User: The target is an HTH arsR-type domain-containing protein.

Target sequence: MDKKNTLEALAALGQETRLDVFRLLVQAGNDGMLAGEIAEHLDVRQNTMSSNLSILLQSGLIRNQREGRAIRYFADMEGLRGFLAFLMEDCCGGQPELCQPVIDKIACGC

Starting minibinder sequence: SIWKLIAVHQASLLVRNGVKEDEGEDTPDARTANRLMRAARRSLDDVRAAADELSDEEAVRVILVLAKRRRRAQ

Structure prediction before any mutation:
């Protein structure tokens, strides 16, 4: 994910429903979730969920896979790595005490 | 939350790199970003406390402001 796409991803996540969707898919890991499962879990209408999933897909933070007649959604691990790489770009030459809590949270959170 | 931790990191990084607050931006998110940067200039504990007051959505929106400022400084 390049730097321009990272800013677009941040804009996509700056909305409550989309942030909740992304967090839920990160938690689901390799299992992913069907659109209906996501909508039910967050108590969001199907058409609103479809719009939000489309925005997240364009941001590069999630991906999907057709599963018969349904579509399963996943956090995009390659997209997430690029997103985190941009946000944490200066940590390697920086102060570990600034970076370590974020690194620890990422390592534990999934 | 991870978003608050990232906001702390991004505000602290800007301050470390000598980037100034942008008082010309007059949105709630820009004012919050400035507040975090001022807190980061004082101490790590201060910026952590300031970020803890944010919702996750507010933190993400502030991260976007801080990331844009970082891009401009490059």

Model: The structures and binding effects described here, however plausible, are computed rather than measured.

User: Give a verdict on the first step, binder substitutions H9F and R16N: tighter, looser, or the same binding?

Model: Looser, by prediction, so the start remains the current lead. There, binder His9 rests against target Met88, Cys91, Leu98 and Cys99, while binder Arg16 hydrogen-bonds to the target's Gly93 backbone. The variant cannot be placed reliably, so its contacts are unknown.

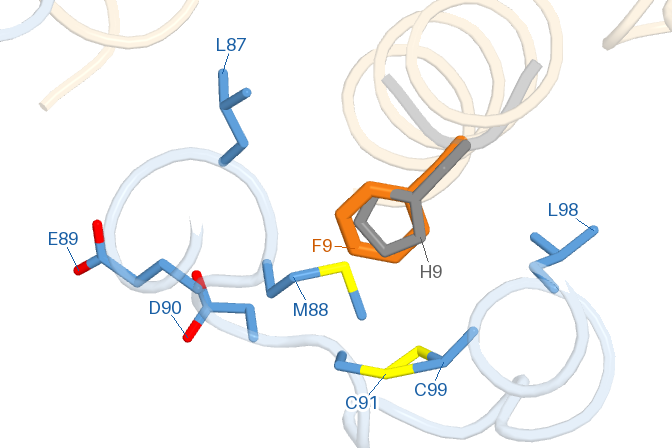
H9F is shown near target Met88, Cys91 and Leu98, with the old side chain gray, the new one orange and target residues blue. Only one of the repeated predictions is pictured each time, with dashes for its possible hydrogen bonds; the text follows the consensus of the predictions, so the two can differ.

User: Give me a call on R61E with K68H: keep, cut, or indifferent?

Model: Cut; predicted binding worsens. On binder helix 4, Arg61 and Lys68 originally touch target Gly14 and Leu7, respectively. Both positions lose long, positive side chains, but no dependable model shows which matters.

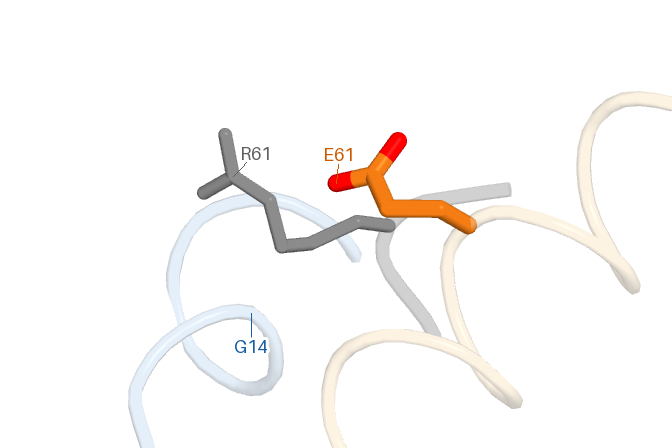
R61E is shown beside target Gly14.

User: Could you say whether H9S with D56I is favourable for binding?

Model: No, it is predicted to be unfavourable. Serine offers less packing surface than binder His9, and isoleucine cannot reproduce binder Asp56's salt bridge to target Arg23. Either could hurt, though the variant's placement is uncertain.

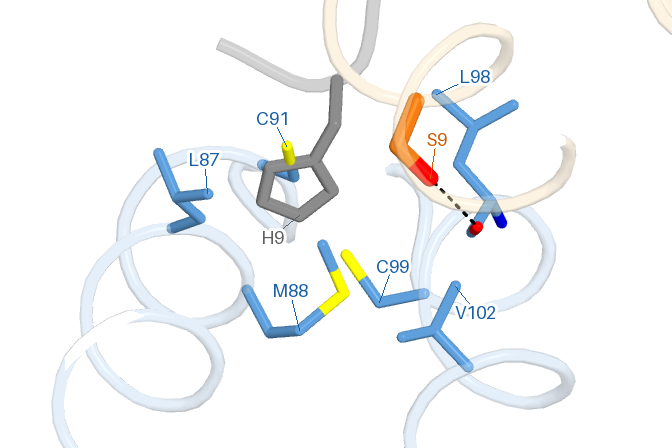
H9S is shown among target Met88, Cys91, Leu98 and Cys99.

User: Do I6L and L13R make binding tighter, looser, or the same?

Model: Tighter in the prediction, and this becomes the current lead. On binder helix 1, Leu6 keeps isoleucine's contact with target Leu87 and also reaches Val102. Binder Leu13 lay against target Asp90, whereas Arg13 meets Glu89 and hydrogen-bonds to its backbone. Fuller hydrophobic packing and a polar partner for this acidic loop may both help.

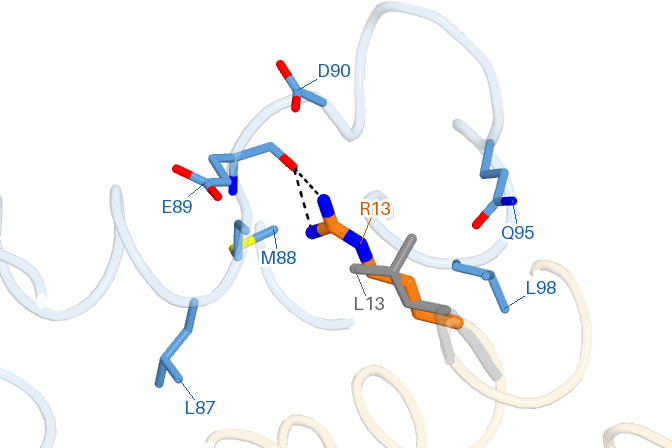
L13R is shown near target Glu89 and Asp90.

User: R13E with R61K: keep, cut, or indifferent?

Model: Cut; modelled binding weakens. Binder Glu13 loses the hydrogen bond to target Glu89 and brings a negative charge close to Asp90. Binder Lys61 still touches target Gly14, so repulsion at the loop is the likelier explanation.

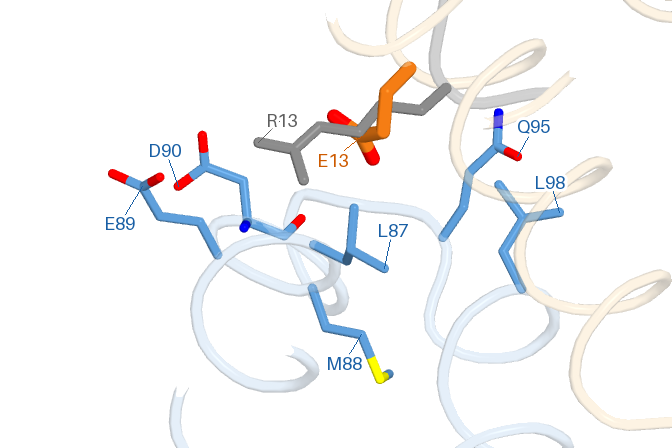
R13E is shown near target Glu89 and Asp90.

User: Is H9L with R13K a favourable change?

Model: Neutral, as computed, so neither is carried forward. Binder Leu9 retains histidine's contacts with target Met88, Cys91 and Leu98, though not Cys99. Binder Lys13 hydrogen-bonds to the backbone of target Glu89, as arginine does, and to that of Leu87. Both seem to cover much of the old roles.

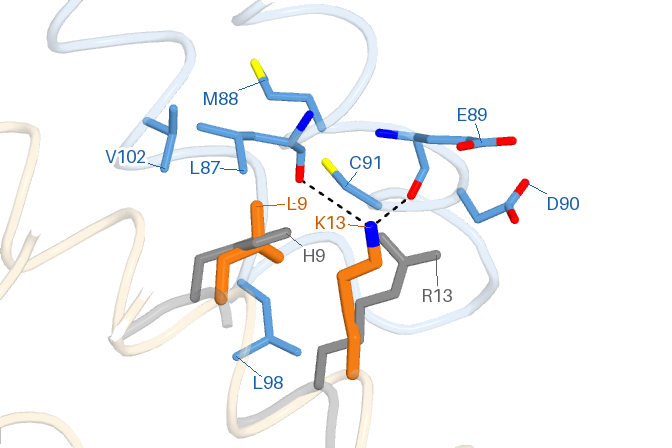
H9L and R13K are shown with target Leu87, Met88, Glu89 and Leu98.

User: What is the verdict on E57V with R71L: tighter, looser, or the same?

Model: Much tighter, by prediction, and both join the current lead. Binder Glu57 sat near the like charge of target Glu16; valine removes that pairing and nestles against target Gly14, Glu16 and Leu19. Binder Arg71 only grazed target Leu7, while leucine packs against Lys3, Leu7 and Phe86. Relieved repulsion and added nonpolar contact along helix 4 probably contribute, in unknown shares.

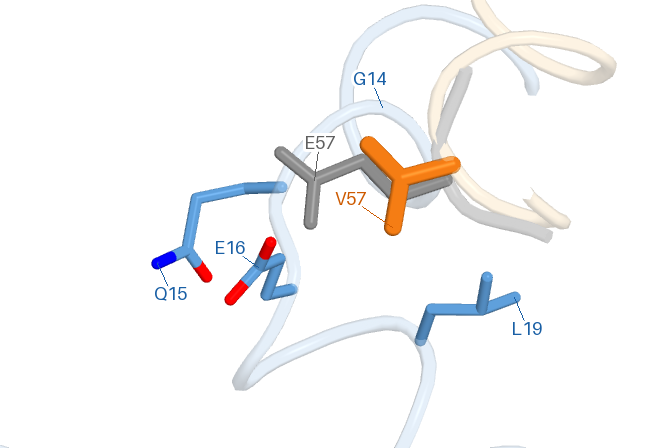
E57V is shown with target Gly14, Gln15, Glu16 and Leu19.

User: Your call on V60H with A67I: keep, cut, or indifferent?

Model: Cut; expected binding falls sharply. Binder Val60 fits among target Leu10, Leu13, Gly14 and Leu19, while binder Ala67 just brushes target Leu7 and Leu10. A larger, polar histidine may not suit that hydrophobic patch, and isoleucine may add crowding, but there is no trustworthy structure to check.

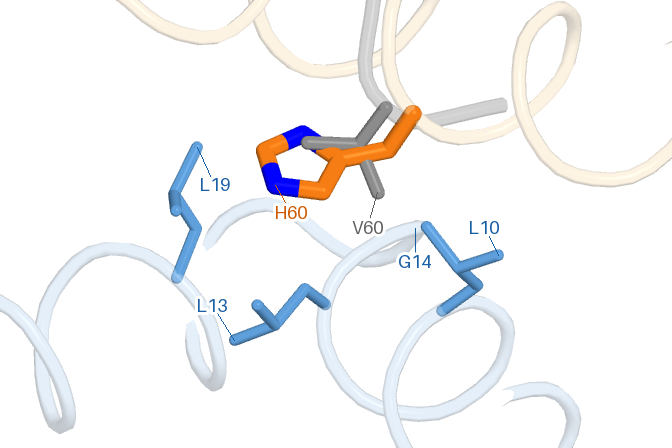
V60H is shown among target Leu10, Leu13, Gly14 and Leu19.

User: Would W3V with L6V favour binding?

Model: No, the prediction is strongly unfavourable. Binder Trp3 spans target Leu13, Leu19 and Phe83, whereas valine merely skims Arg23. Binder Val6 hardly reaches target Leu87 and Val102, which leucine covers. Both valines appear too short to fill these hydrophobic sites.

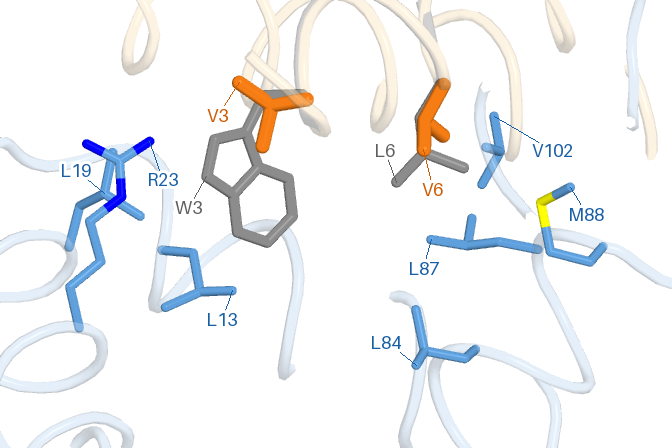
L6V and W3V are shown with target Leu13, Leu19, Leu87 and Val102.

User: I2R with H9N: tighter, looser, or the same?

Model: Looser, as modelled. Binder Ile2 makes only glancing contacts; arginine lies against target Ile106 and Gly109 but approaches the positive Lys105. Binder Asn9 keeps target Met88 and loses Leu98. Repulsion and thinner packing are both plausible costs.

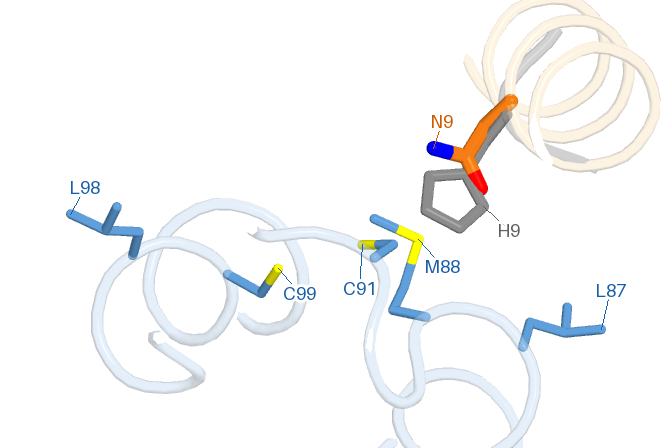
H9N is shown near target Met88, Cys91 and Leu98.

User: Keep, cut, or indifferent for R61L with R70N?

Model: Cut; predicted binding is far weaker. Binder Leu61 still touches target Gly14 but lacks arginine's hydrogen bond to its backbone. Binder Arg70 bonds to the backbones of target Phe86 and Leu87 and forms a salt bridge with Glu89, while the shorter asparagine makes no lasting contact. Losing these polar anchors probably explains the drop.

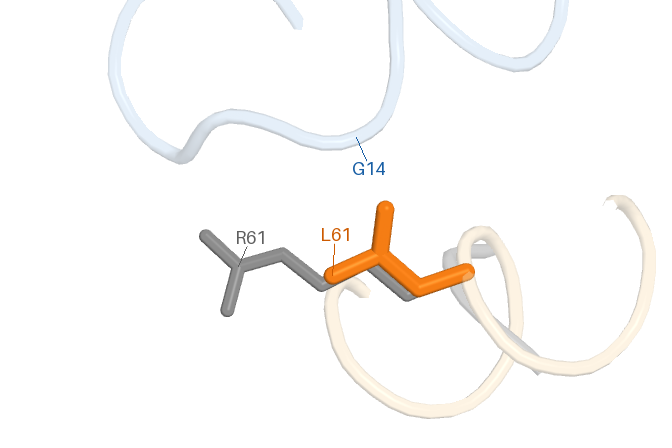
R61L is shown beside target Gly14.

User: Could you say whether R13N with L64W is favourable?

Model: Neutral in the prediction, so the current lead stands. Binder Asn13 gives up arginine's contact with target Glu89 and only brushes Asp90 and Cys91. Binder Trp64 keeps leucine's contacts with target Leu7, Leu10 and Ala11, adding a hydrogen bond to the Leu7 backbone. Either both positions are tolerant or the effects cancel.

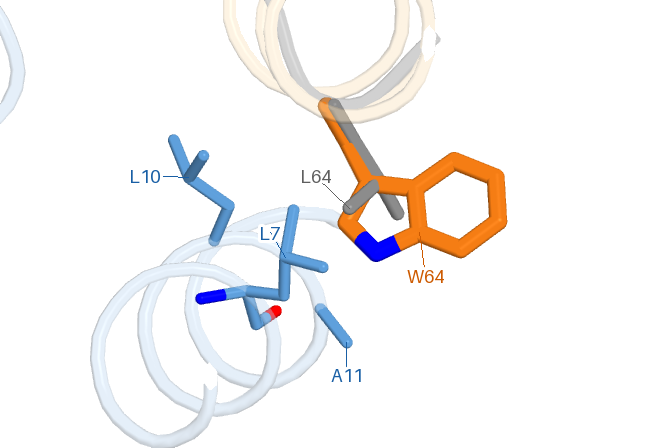
L64W is shown with target Leu7, Leu10 and Ala11.

User: Give a verdict on R16T with V57D: tighter, looser, or the same?

Model: Much looser, as computed. Binder Thr16 does not sustain arginine's contact with target Gln95 here. Binder Asp57 loses valine's packing against target Gly14 and Leu19, touching only Glu16. An acid beside that glutamate seems a poor match, although this step cannot separate the substitutions.

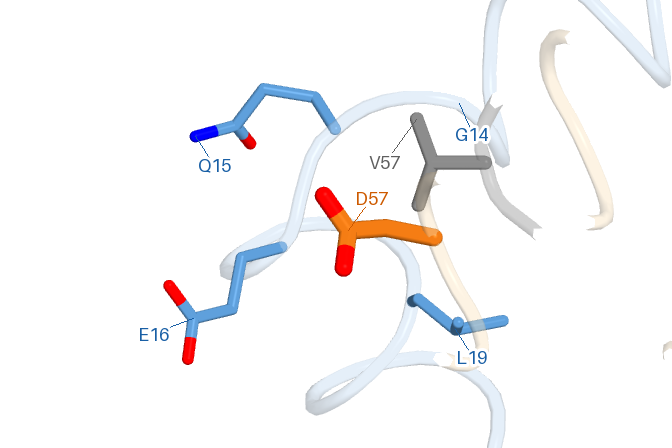
V57D is shown with target Gly14, Glu16 and Leu19.

User: What is your call on R13W with L64E: keep, cut, or indifferent?

Model: Indifferent; predicted binding is about level, and neither is adopted. Binder Trp13 leans on target Asp90 instead of Glu89. Binder Glu64 retains target Leu10 and Ala11 but loses Leu7. This again suggests that both positions accept varied chemistry.

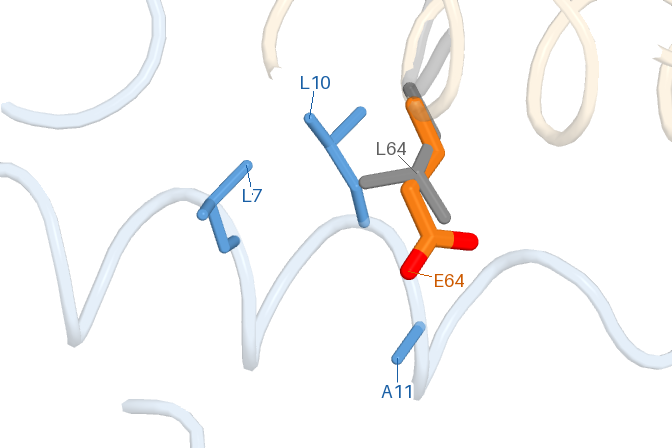
L64E is shown with target Leu7, Leu10 and Ala11.

User: Is H9Y with V57Y favourable for binding?

Model: No, it is modelled as highly unfavourable. Binder Tyr9 keeps target Met88 and Leu98 and adds hydrogen bonds to the Glu89 and Cys91 backbones. However, binder Tyr57 leaves target Gly14 and Leu19 to lie on Gln15 and Glu16, and binder Arg61 loses its bond to target Gly14. The ring may be too bulky for valine's site, though binder Tyr9 could also carry a cost.

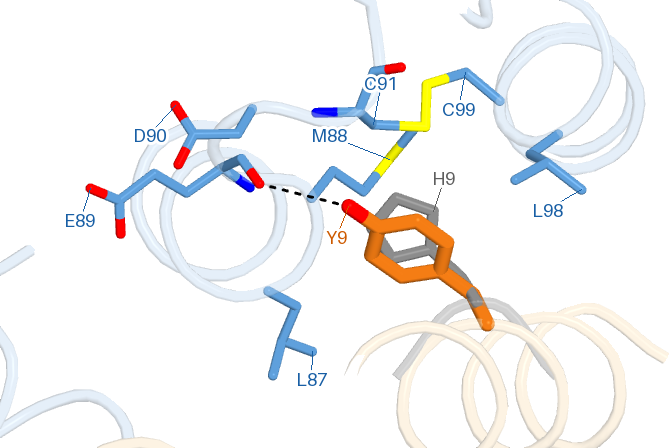
H9Y is shown near target Met88, Glu89, Cys91 and Leu98.

User: W3Y with V57R: tighter, looser, or the same?

Model: Far looser, by prediction. Binder Trp3 and Val57 both touch target Leu19, so a smaller ring and a long, charged side chain may disrupt one shared patch. That is tentative, because the variant settles into no reliable binding arrangement.

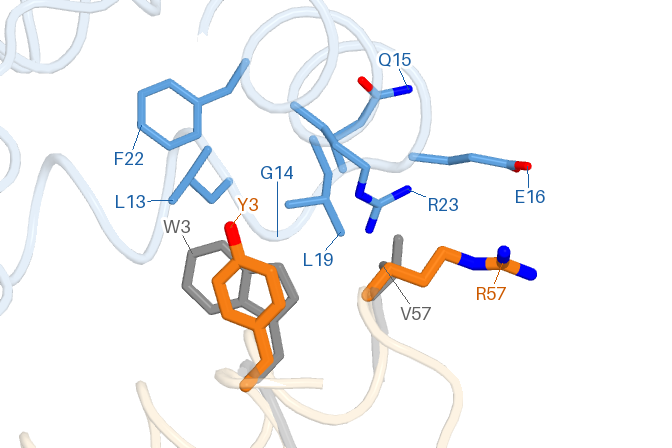
W3Y and V57R are shown with target Leu13, Glu16, Leu19 and Arg23.

User: Give me a call on L64M with R70W: keep, cut, or indifferent?

Model: Cut; computed binding drops steeply. Binder Met64 loses target Leu7 but keeps Leu10 and Ala11. Binder Trp70 forfeits arginine's hydrogen bonds and salt bridge, scarcely reaching target Asp90. Since binder Glu64 loses the same contact as methionine in a neutral step, R70W is the stronger suspect.

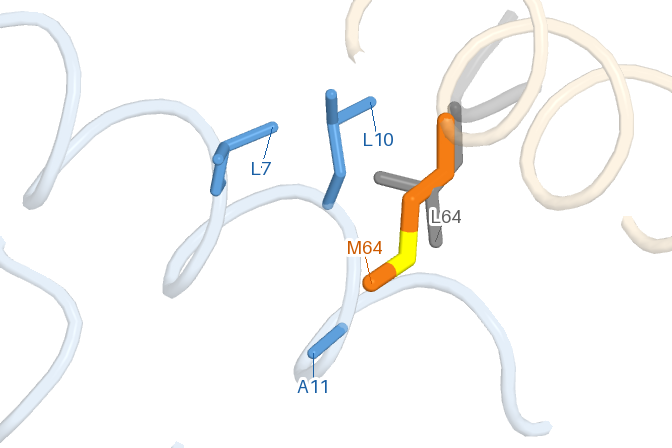
L64M is shown with target Leu7, Leu10 and Ala11.

User: Would R16T with A67V be a favourable change?

Model: Yes, it is predicted to be favourable, and both enter the current lead. Binder Thr16 keeps arginine's contact with target Gln95 and adds a hydrogen bond to it. Binder Val67 packs against target Leu10, which alanine hardly reached. Either may supply the gain. R16T also appears in the much weaker pairing with V57D, which points to the aspartate as the likely problem there.

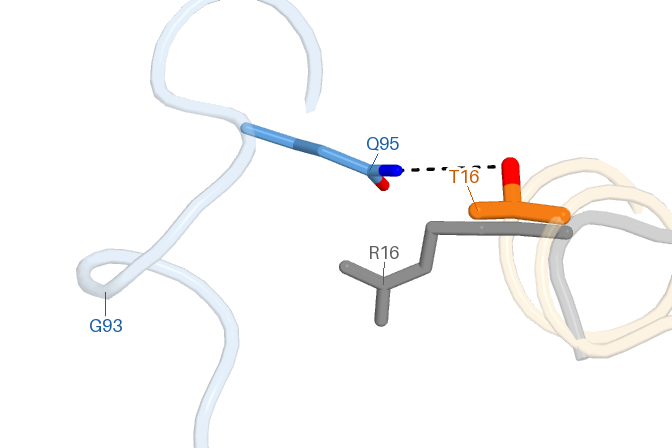
R16T is shown near target Gly93 and Gln95.

User: Which design ranks best overall?

Model: The current lead, carrying I6L, L13R, R16T, E57V, A67V and R71L. It is predicted to bind far better than the start, and its interface is modelled with confidence.

Its sequence: SIWKLLAVHQASRLVTNGVKEDEGEDTPDARTANRLMRAARRSLDDVRAAADELSDVEAVRVILVLVKRRLRAQ

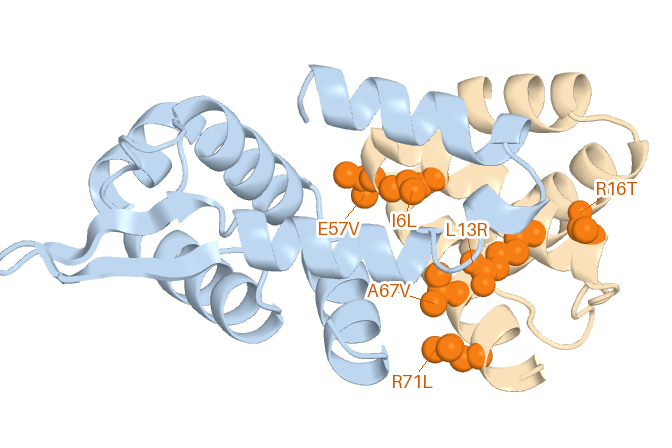
The whole final complex is shown with the target pale blue, the binder pale orange and side chains that differ from the start as orange spheres.

User: What does this target want from a binder?

Model: The predictions favour well-fitted hydrophobic side chains on binder helices 1 and 4, although paired substitutions make each residue's role an inference. Helix 1 supplies a large aromatic, Trp3, for target Leu13, Leu19 and Phe83, and a leucine at position 6 for target Leu87 and Val102. Histidine or leucine at binder position 9 covers target Met88. Helix 4 does best with compact valines at 57, 60 and 67, along the target surface from Leu10 to Leu19, and leucine at 71 against target Leu7 and Phe86.

Polar anchors surround this packing. Binder Arg70 bonds to the target's Phe86 and Leu87 backbones, binder Arg61 to the target's Gly14 backbone, and binder Thr16 to target Gln95, while binder Asp56 pairs with target Arg23. Binder positions 13 and 64 appear more permissive.

The predictions argue against acids at binder positions 13 and 57, near target Asp90 and Glu16, and against positive charge at position 2, near target Lys105. They also disfavour shrinking binder residues 3 and 6, adding bulk at 57 or 60, and giving up the hydrogen bonds of binder Arg70.